A nanobody has only a few loops and one side of its framework with which to hold a target, and the patch considered here asks for two kinds of chemistry at once. The target is a bacterial DUF2249 domain-containing protein; the stretch used here may be only one domain of it.

Target sequence: MSDTEQVLDVRNEPPFRRHELIFRTYQALQPGEGFLLVNDHDPKPLYYQFSAEHAGEFTWDYVETGPDVWRVRIGRTAP

The site centres on a helix whose exposed face carries Tyr47, Tyr48, Ser51 and Ala52. This face offers broad aromatic rings beside small side chains, so it can take nonpolar groups that fit closely. The helix runs out through Glu53 into a loop, His54 to Glu57, and then into a strand, Phe58 to Tyr62, that includes Trp60 and Asp61. The chain's last residues, Thr77 to Pro79, lie at the edge. Around the greasy face, then, are exposed backbone, hydroxyls and acidic groups, which want polar partners. The problem is to cover the first without wasting the second.

The binder is a nanobody, numbered here sequentially along its chain and not by an antibody scheme.

Starting nanobody: QVQLVESGGGLVQAGGSLRLSCAASGRISSNSIMGWFRQAPGKEREFVAVVVWGSGSTDYAHSVKGRFTISRDNAKNTVYLQMNSLKPEDTAVYYCAVIEFSSRGRNRVYWGQGTQVTVSS

The two are predicted to dock like this:
Amino acid sequence: MSDTEQVLDVRNEPPFRRHELIFRTYQALQPGEGFLLVNDHDPKPLYYQFSAEHAGEFTWDYVETGPDVWRVRIGRTAP
Amino acid sequence: QVQLVESGGGLVQAGGSLRLSCAASGRISSNSIMGWFRQAPGKEREFVAVVVWGSGSTDYAHSVKGRFTISRDNAKNTVYLQMNSLKPEDTAVYYCAVIEFSSRGRNRVYWGQGTQVTVSS
């Protein structure tokens, strides 16, 4: 069995596609699963979006806080 | 148990300005955020601007930085969104929201009914 963390690097994606790609990846998670988002700026606006729409259902852990590379572990809570 | 009432929407020409207001009934805790989201026809609702209620810290979507300013009046439980240099792509229903953060991760979200902003070219 592979224990490989899913990485979603959006730095090479056009800005208008980043939101949809991130949310599609999140929606595909099973409870307890997560992925590492890699971005070229603080994705704090995304945190507010998750907080508004997925309250109590997601986790958010900064792994690297810039200034050039931002890494956030985003997960779906286990029951 | 927070009810939100938006006002200030309307029709404005490109380059113009509008100011939105949102008044909350009920207590807003200091670590809550209050702010604005918007939804254009055929698109998903997107973040616009927030203020952290206690500290007054603000954050903005990239698309509105430098043009929109959020402010708060704690005594009136009200936030304002000053929208300058409006563009047709700012056309949307603007929703006020309060997000109450819980130490157990069970946030509560309250939404207003929305106010229409239309920017004509």

In the starting model, the binder's Ile33 (CDR1), Val50 and Asp59 (CDR2) and framework Phe37 and Phe47 all rest against the target's Tyr48. In CDR3, Ile99 lies on Ser51 and Ala52, Phe101 covers Tyr47 and Ser51, and Val109 meets Ala52, as does framework Trp111. The backbones of Arg45 and Phe47 hydrogen-bond to the target's Gln49. Both the structures and the effects on binding described below are computer predictions; nothing has been measured. Each step changes the best design so far, and a change is carried forward only if the prediction improves.

Step 1 combines two CDR3 substitutions, Phe101Tyr and Asn107Tyr. The modelled interface deteriorates, and the best design so far stays as it was. Before the change, Phe101 covers the target's Tyr47 and Ser51, while Asn107 only grazes Ser51 and Ala55. Afterwards the model cannot place the binder reliably, so there are no new contacts to read. One possible reason is size: a tyrosine at 107 is much bulkier than asparagine and may not fit beside the small residues there. The pair was changed together, however, so neither substitution can be blamed alone.

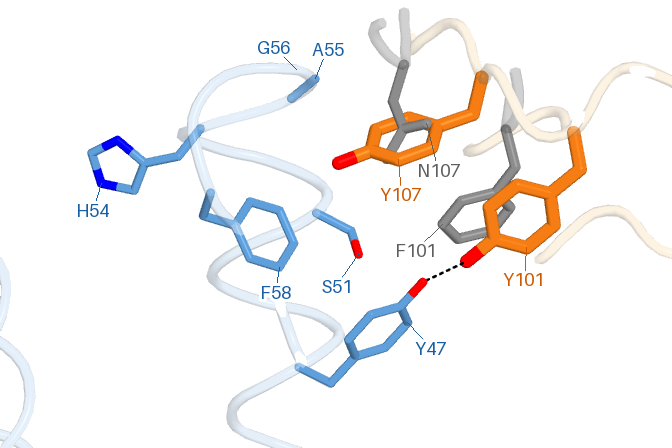
Phe101Tyr and Asn107Tyr near the target's Tyr47, Ser51 and Ala55, with the old side chains in gray, the new ones in orange and the target's residues in blue. The close-ups each come from a single predicted structure, whose polar contacts are dashed; some don't hold up in repeat predictions, and the text doesn't count them.

Step 2 pairs Asp59Val, in CDR2, with Asn107Gly, in CDR3. This variant is expected to be a weaker binder, and it is set aside. Asp59 lies against the target's Tyr48, and Asn107 is the same lightly touching residue as before. The two replacements remove an acid and an amide, so a plausible reading is that the site loses polar groups it can use. Again no trustworthy pose emerges, and the two effects cannot be separated.

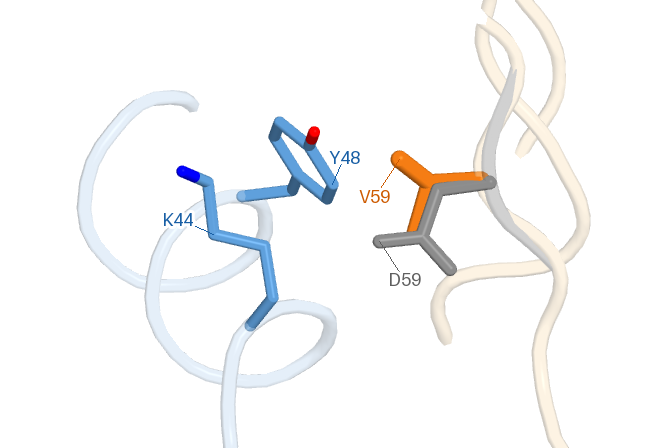
Asp59Val beside the target's Lys44 and Tyr48.

Step 3 is Ser103Gly, near the middle of CDR3. The predicted binding is essentially unchanged, so the best design so far is kept. Neither the serine nor the glycine makes a lasting contact with the target. With no partner to lose, trimming the side chain probably costs little in this loop.

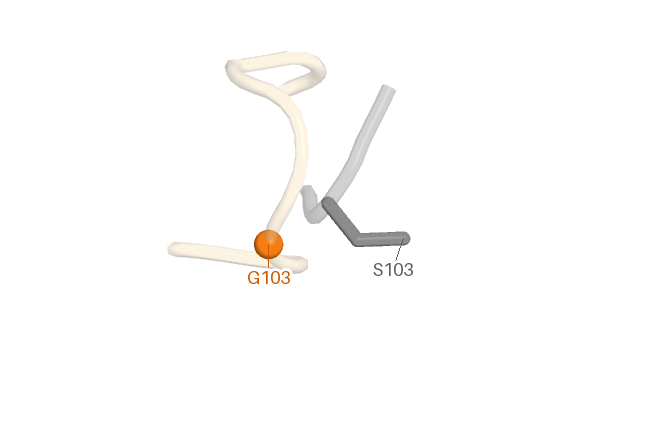
Ser103Gly in CDR3, where no target residue is close enough to be drawn.

Step 4 is Val50Thr, in CDR2. The modelled interface deteriorates, and valine stays. Val50 sits against the ring of the target's Tyr48. Threonine has almost the same shape but puts a hydroxyl where valine has a methyl group, so the likely cost is polarity placed against a nonpolar surface. The variant has no dependable pose, so this remains an inference from the old contact.

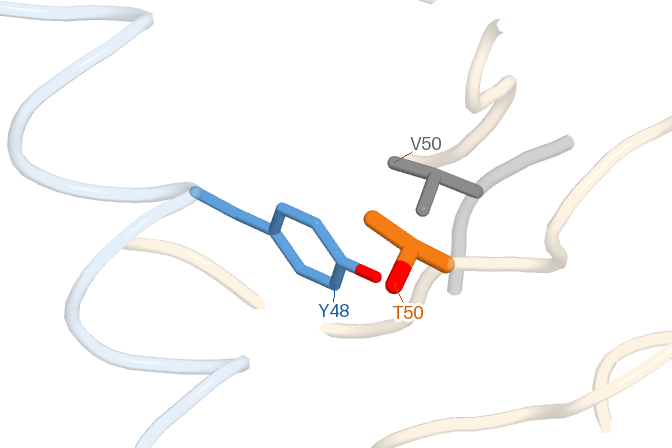
Val50Thr facing the target's Tyr48.

Step 5 tests Phe101Tyr by itself. The prediction barely moves, and the design is not carried forward. Tyr101 still covers the target's Tyr47 and Ser51, and it adds a hydrogen bond to Ser51. That extra bond brings no visible gain, perhaps because a polar group also has to give up water to make it. The result also sheds light on step 1: Phe101Tyr alone does not account for the loss there, which points to Asn107Tyr or to the combination.

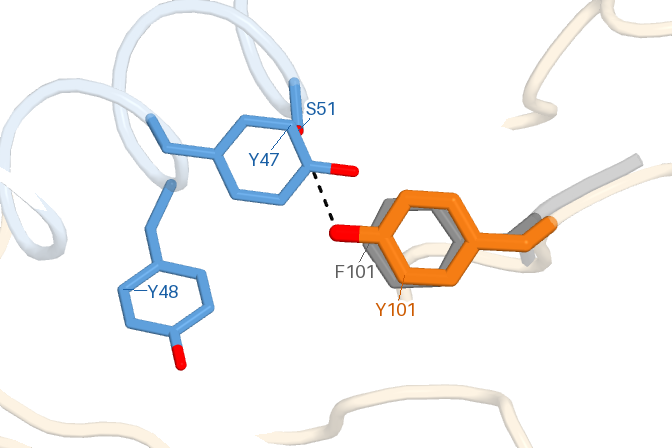
Phe101Tyr beside the target's Tyr47, Tyr48 and Ser51.

Step 6 puts a much smaller residue at the same place, Phe101Ser. The modelled interface holds level, and the best design so far remains. Ser101 just brushes the target's Tyr47, and the contacts of Ile99 and Val109 with Ala52 disappear. In exchange, the binder's Arg106 reaches Thr77, and Asn107 hydrogen-bonds to Tyr47 and, backbone to backbone, to Gly56. New polar contacts may be offsetting the lost nonpolar ones. The large ring at 101 looks less essential than its contacts suggest.

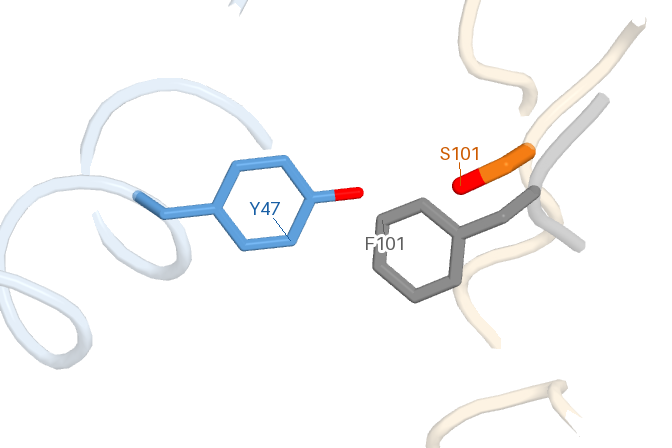
Phe101Ser near the target's Tyr47.

Step 7 is Ile99Asn, at the start of CDR3. This design is predicted to be a weaker binder, and it is dropped. Ile99 rests on the target's Ser51 and Ala52, on the small-residue part of the helix. Asparagine brings a polar amide to a place filled by a nonpolar side chain, and the probable penalty is burying that amide without a good partner. The model gives no firm position for the new side chain.

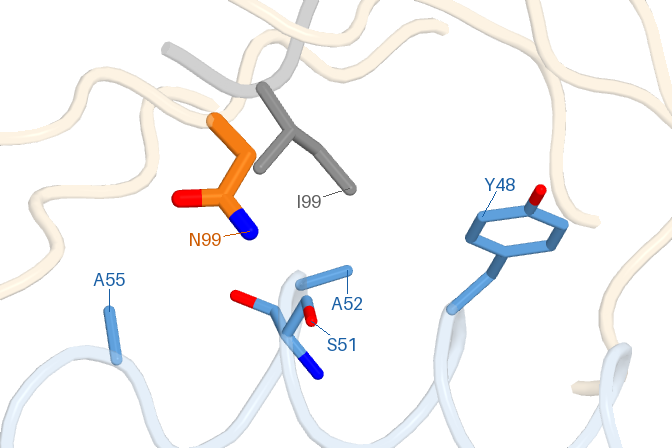
Ile99Asn near the target's Tyr48, Ser51, Ala52 and Ala55.

Step 8 joins Val50Asn, in CDR2, with Phe101Met, in CDR3. The modelled interface deteriorates, so neither is kept. Val50 gives up its place against the target's Tyr48 to a polar amide, while Phe101 gives up its ring over Tyr47 and Ser51 to a flexible thioether chain. The loss would fit step 4, where polarity at position 50 also goes with weaker predicted binding, but the methionine changes at the same time and the pose is unreliable. Its share is unknown.

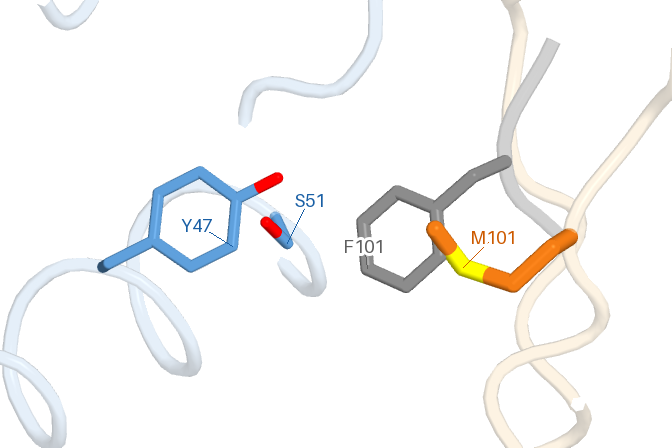
Phe101Met, one of the two substitutions in this step, near the target's Tyr47 and Ser51.

Step 9 places a long, positively charged side chain at 101: Phe101Arg. The outcome is about even, and the best design so far stands. Arg101 merely skims the target's Tyr47, and Ile99 and Val109 lose Ala52. Elsewhere the binder's Asp59 gains a hydrogen bond to Tyr48, and Arg106 gains one to the backbone of Gly56, but the binder's Glu44 now lies near the target's Glu53, and like charges repel. These gains and losses plausibly cancel.

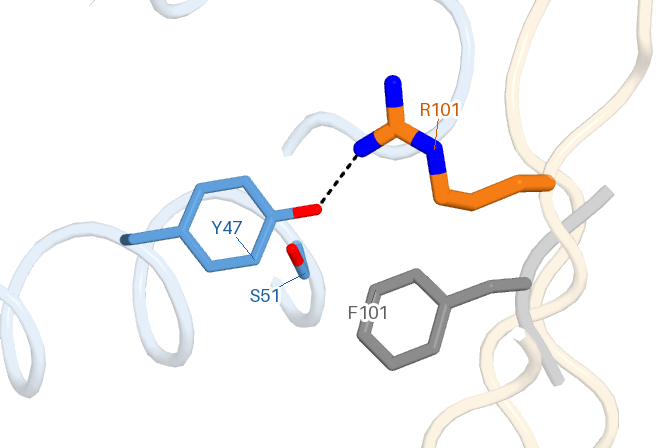
Phe101Arg near the target's Tyr47 and Ser51.

Step 10 removes the side chain at that position altogether, with Phe101Gly. The modelled interface improves, and this becomes the best design so far. The contacts alone do not explain why: the coverage of Tyr47 and Ser51 by residue 101 is gone, Ile99 loses Ala52, and Glu44 again sits near the target's Glu53. What does change is the pose, which shifts so that the binder's Val109 rests on Ala55 instead of Ala52. Glycine is the most flexible residue, so it may let CDR3 settle differently.

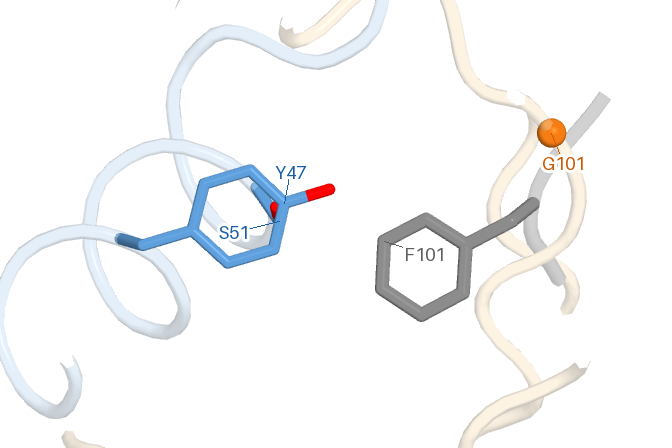
Phe101Gly near the target's Tyr47 and Ser51.

Step 11 builds on that glycine with Val52Met, in CDR2. The predicted binding is much the same, so the substitution is not carried forward. Val52 has no lasting contact with the target, whereas the longer Met52 reaches the ring of Tyr48. A methionine against an aromatic ring is reasonable chemistry, yet a new contact need not bring a gain; the cost of ordering a flexible side chain may offset it.

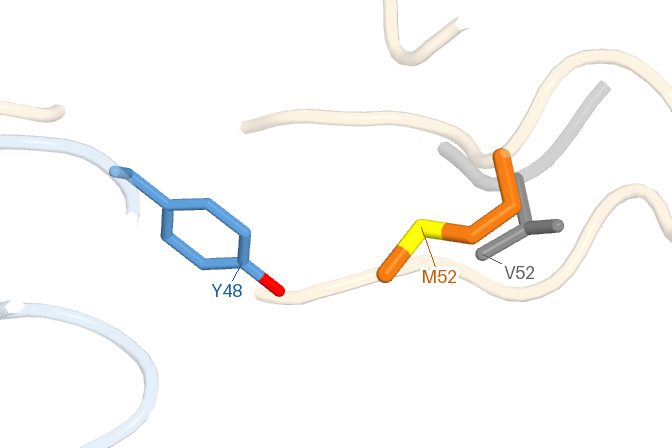
Val52Met reaching toward the target's Tyr48.

Step 12 combines Asp59Gly, in CDR2, with Arg104Tyr, in CDR3. The design is expected to be a much weaker binder, and it is rejected. In the best design so far, Arg104 forms a salt bridge with the target's Asp61, and Asp59 rests against Tyr48. Tyrosine cannot replace the positive charge, and glycine has no side chain to offer, so losing the charge pair is a plausible part of the damage. The two changes are not separated, and the model settles on no clear pose.

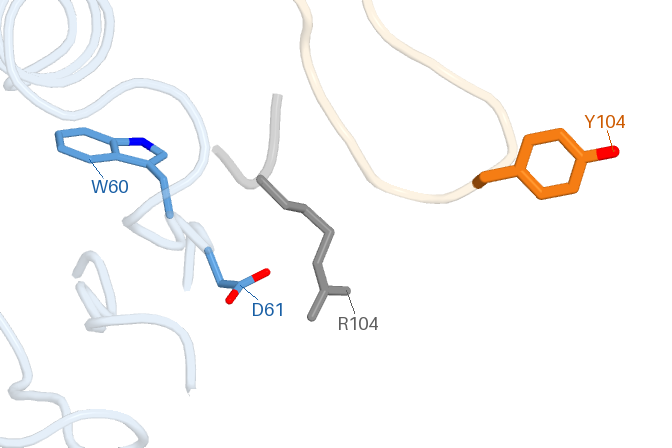
Arg104Tyr, one of the two substitutions in this step, near the target's Trp60 and Asp61.

Step 13 brings back Val52Met, now together with Ser102Pro in CDR3. The modelled interface improves, and both substitutions enter the best design so far. Met52 again lies on the target's Tyr48. At 102, the serine's backbone hydrogen bond to Tyr47 is lost, and the proline makes only slight contact with that tyrosine. Meanwhile the binder's Arg106 settles on Gly56 and hydrogen-bonds to the backbone of Ala78. Since Val52Met alone makes no difference in step 11, the gain depends on Ser102Pro, either by itself or in partnership with Met52. Proline's rigidity may help hold the loop in a useful shape.

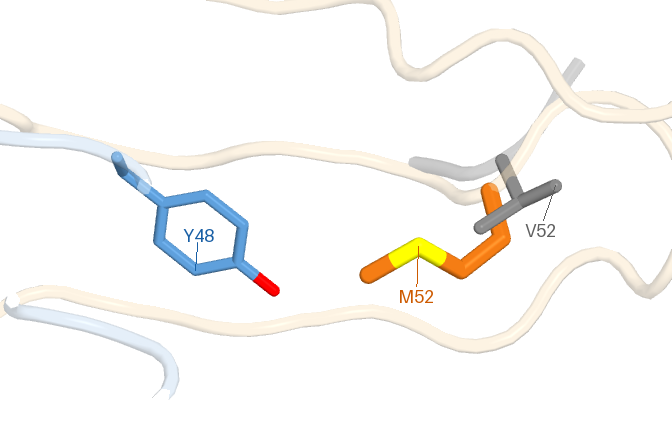
Val52Met, one of the two substitutions in this step, against the target's Tyr48.

Step 14 returns to Ser103Gly, this time in a loop that already carries Gly101 and Pro102. The modelled interface improves greatly, and the glycine is carried forward. Ser103 has no steady partner on the target, but the backbone of Gly103 hydrogen-bonds to the backbone of Trp60. The binder's Glu100 also gains a backbone hydrogen bond to Tyr47, and Arg45 now lies against Ala52, while Phe47 loses Pro45 and Asn107 loses its backbone bond with Gly56. Serine has a backbone too, so the likely advantage of glycine is freedom: without a side chain, the loop can come closer to the strand. The same substitution is neutral in step 3, so its value depends on its surroundings.

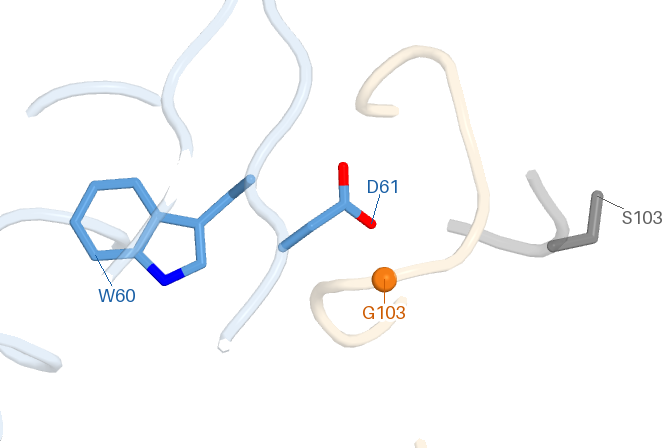
Ser103Gly beside the target's Trp60 and Asp61.

Step 15 puts a branched nonpolar side chain at 101, with Gly101Ile. The design is predicted to bind far more weakly, and glycine stays. Both residues only graze the target's Tyr47, so the direct contact explains little. The changes lie elsewhere: Ile33 loses Tyr47, Glu44 loses Glu53 and Arg45 loses Ala52, while Phe47 regains Pro45. Isoleucine is bulky and restricts the backbone, which may spoil the loop shape that now works. Large residues at 101 were tolerated in the starting loop, so the objection is probably to bulk in this newer arrangement, not to bulk in general.

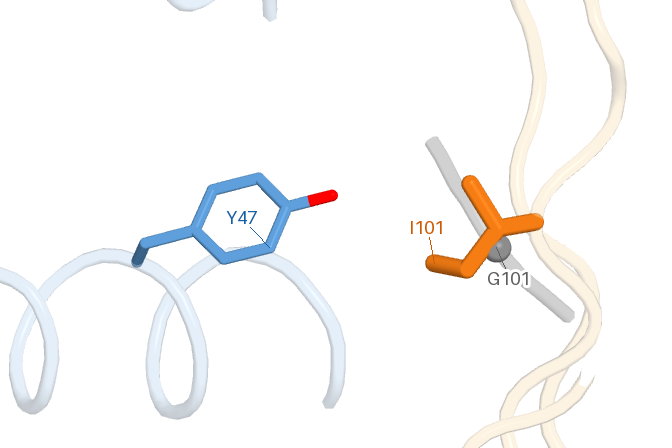
Gly101Ile near the target's Tyr47.

Step 16 is Val109Pro, toward the end of CDR3. The modelled interface deteriorates sharply, and valine is retained. Val109 lies on the target's Ser51 and Ala55; Pro109 keeps only Ala55. Around it, Ile99 loses Tyr47, Arg106 no longer rests on Gly56, and the side chain of Asn107 loses its hydrogen bond to the backbone of Gly56. New backbone bonds from Gly101 to Tyr47 and from Asn107 to Gly56 do not make up for this. Proline constrains the chain, and here it probably forces the loop away from a good fit.

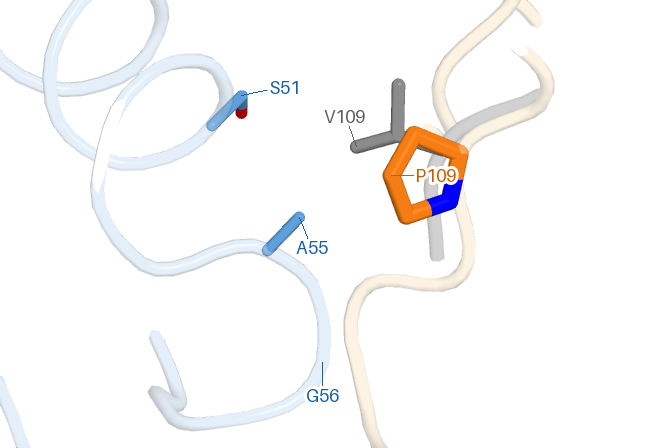
Val109Pro near the target's Ser51, Ala55 and Gly56.

Step 17 is Pro102Lys. The modelled interface deteriorates, and proline remains. In the best design so far, Pro102 nestles among three aromatic residues of the target: Tyr47, Trp60 and Tyr62. Lys102 keeps Tyr47, and its backbone hydrogen-bonds there, but it loses the other two. Arg104 and Gly105 gain backbone bonds to the strand, while Ile33, Phe37 and Arg106 each lose a contact. A flexible, charged chain is likely a poorer filler for an aromatic pocket than a compact nonpolar ring.

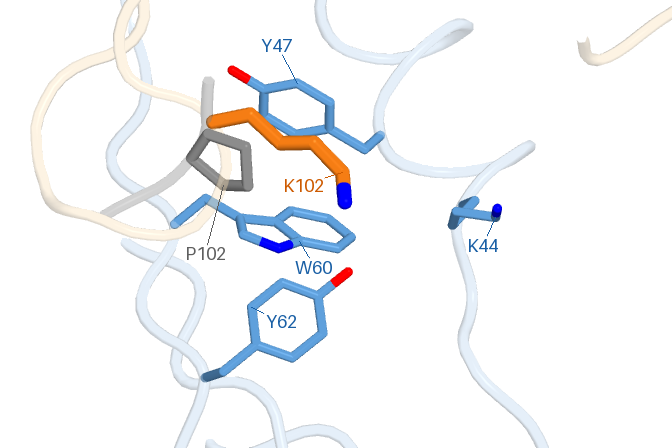
Pro102Lys near the target's Lys44, Tyr47, Trp60 and Tyr62.

Step 18 tries an aromatic at the same position, Pro102Trp. This variant is expected to be a much weaker binder, and it is not kept. Trp102 still lies on the target's Tyr47 but loses Trp60 and Tyr62. The binder's Ile99 also lets go of Tyr47, and Arg45 of Ala52. Tryptophan suits aromatic company in principle, so the problem is more likely its size: it may push the loop out of place where proline fits.

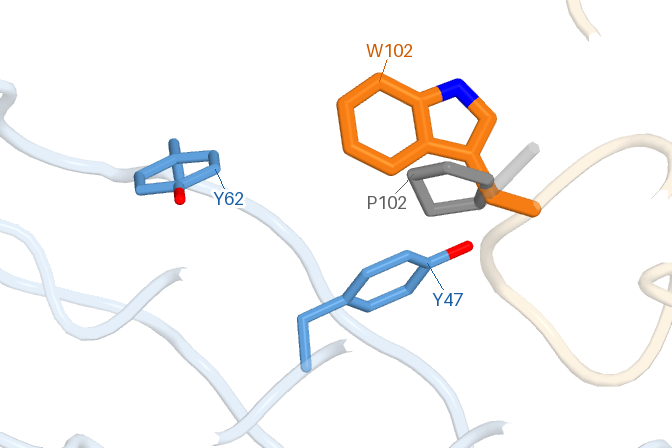
Pro102Trp near the target's Tyr47 and Tyr62.

Step 19 is Arg106Asp, in CDR3. The modelled interface deteriorates severely, and arginine stays. The side chain of Arg106 hydrogen-bonds to the backbone of the target's Gly56 and Ala78 and to Thr77, and it also rests on Gly56 and Thr77. Aspartate is shorter and carries the opposite charge, so it probably cannot reach or satisfy the same partners. No reliable pose shows what replaces them.

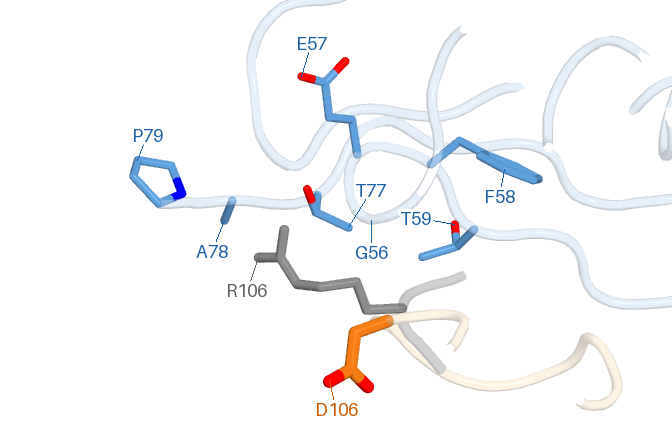
Arg106Asp near the target's Gly56, Thr77 and Ala78.

The best design overall is therefore the one reached in step 14. It differs from the start by Val52Met, Phe101Gly, Ser102Pro and Ser103Gly, and it is predicted to be a far stronger binder.

Best design: QVQLVESGGGLVQAGGSLRLSCAASGRISSNSIMGWFRQAPGKEREFVAVVMWGSGSTDYAHSVKGRFTISRDNAKNTVYLQMNSLKPEDTAVYYCAVIEGPGRGRNRVYWGQGTQVTVSS

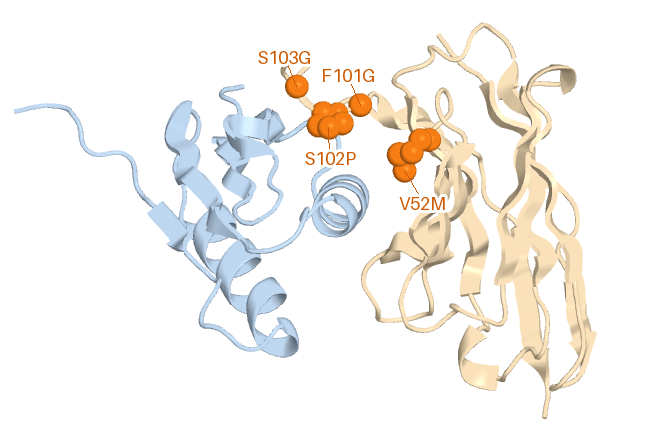
The whole complex, with the target in pale blue, the binder in pale orange and the side chains that differ from the start as orange spheres.

What this target wants, as far as the predictions go, is a nonpolar core with a polar rim. The core lies over the helix. Position 50 favors a small nonpolar side chain against Tyr48: threonine weakens the prediction, and asparagine does too, though only in a pair. Position 99 favors a nonpolar residue such as isoleucine over Tyr47 and Ser51, and asparagine is best avoided. Position 109 favors valine beside Ser51 and Ala55, not proline. Met52 adds contact with Tyr48, but shows no benefit alone.

The middle of CDR3 depends on shape as much as on contact. Glycine is favored at 101; several other residues are neutral in the starting loop, but isoleucine is costly in the improved one. At 102, compact proline suits the pocket formed by Tyr47, Trp60 and Tyr62 better than lysine or tryptophan. Glycine at 103 lets the backbone meet Trp60, but helps only once the neighboring changes are present.

On the rim, Arg106 should keep its length and positive charge to hold Gly56, Thr77 and Ala78. Asn107, which in the best design bonds to Tyr47, Ser51, Gly56 and Phe58, looks worth keeping, as does Asp59, which bonds to Tyr48; both were replaced only in pairs, so that advice is less certain. The same caution applies to Arg104, whose salt bridge with Asp61 is not among the best design's contacts. The broader lesson is to retest a neutral substitution after its surroundings change, and not to judge a design by its number of contacts.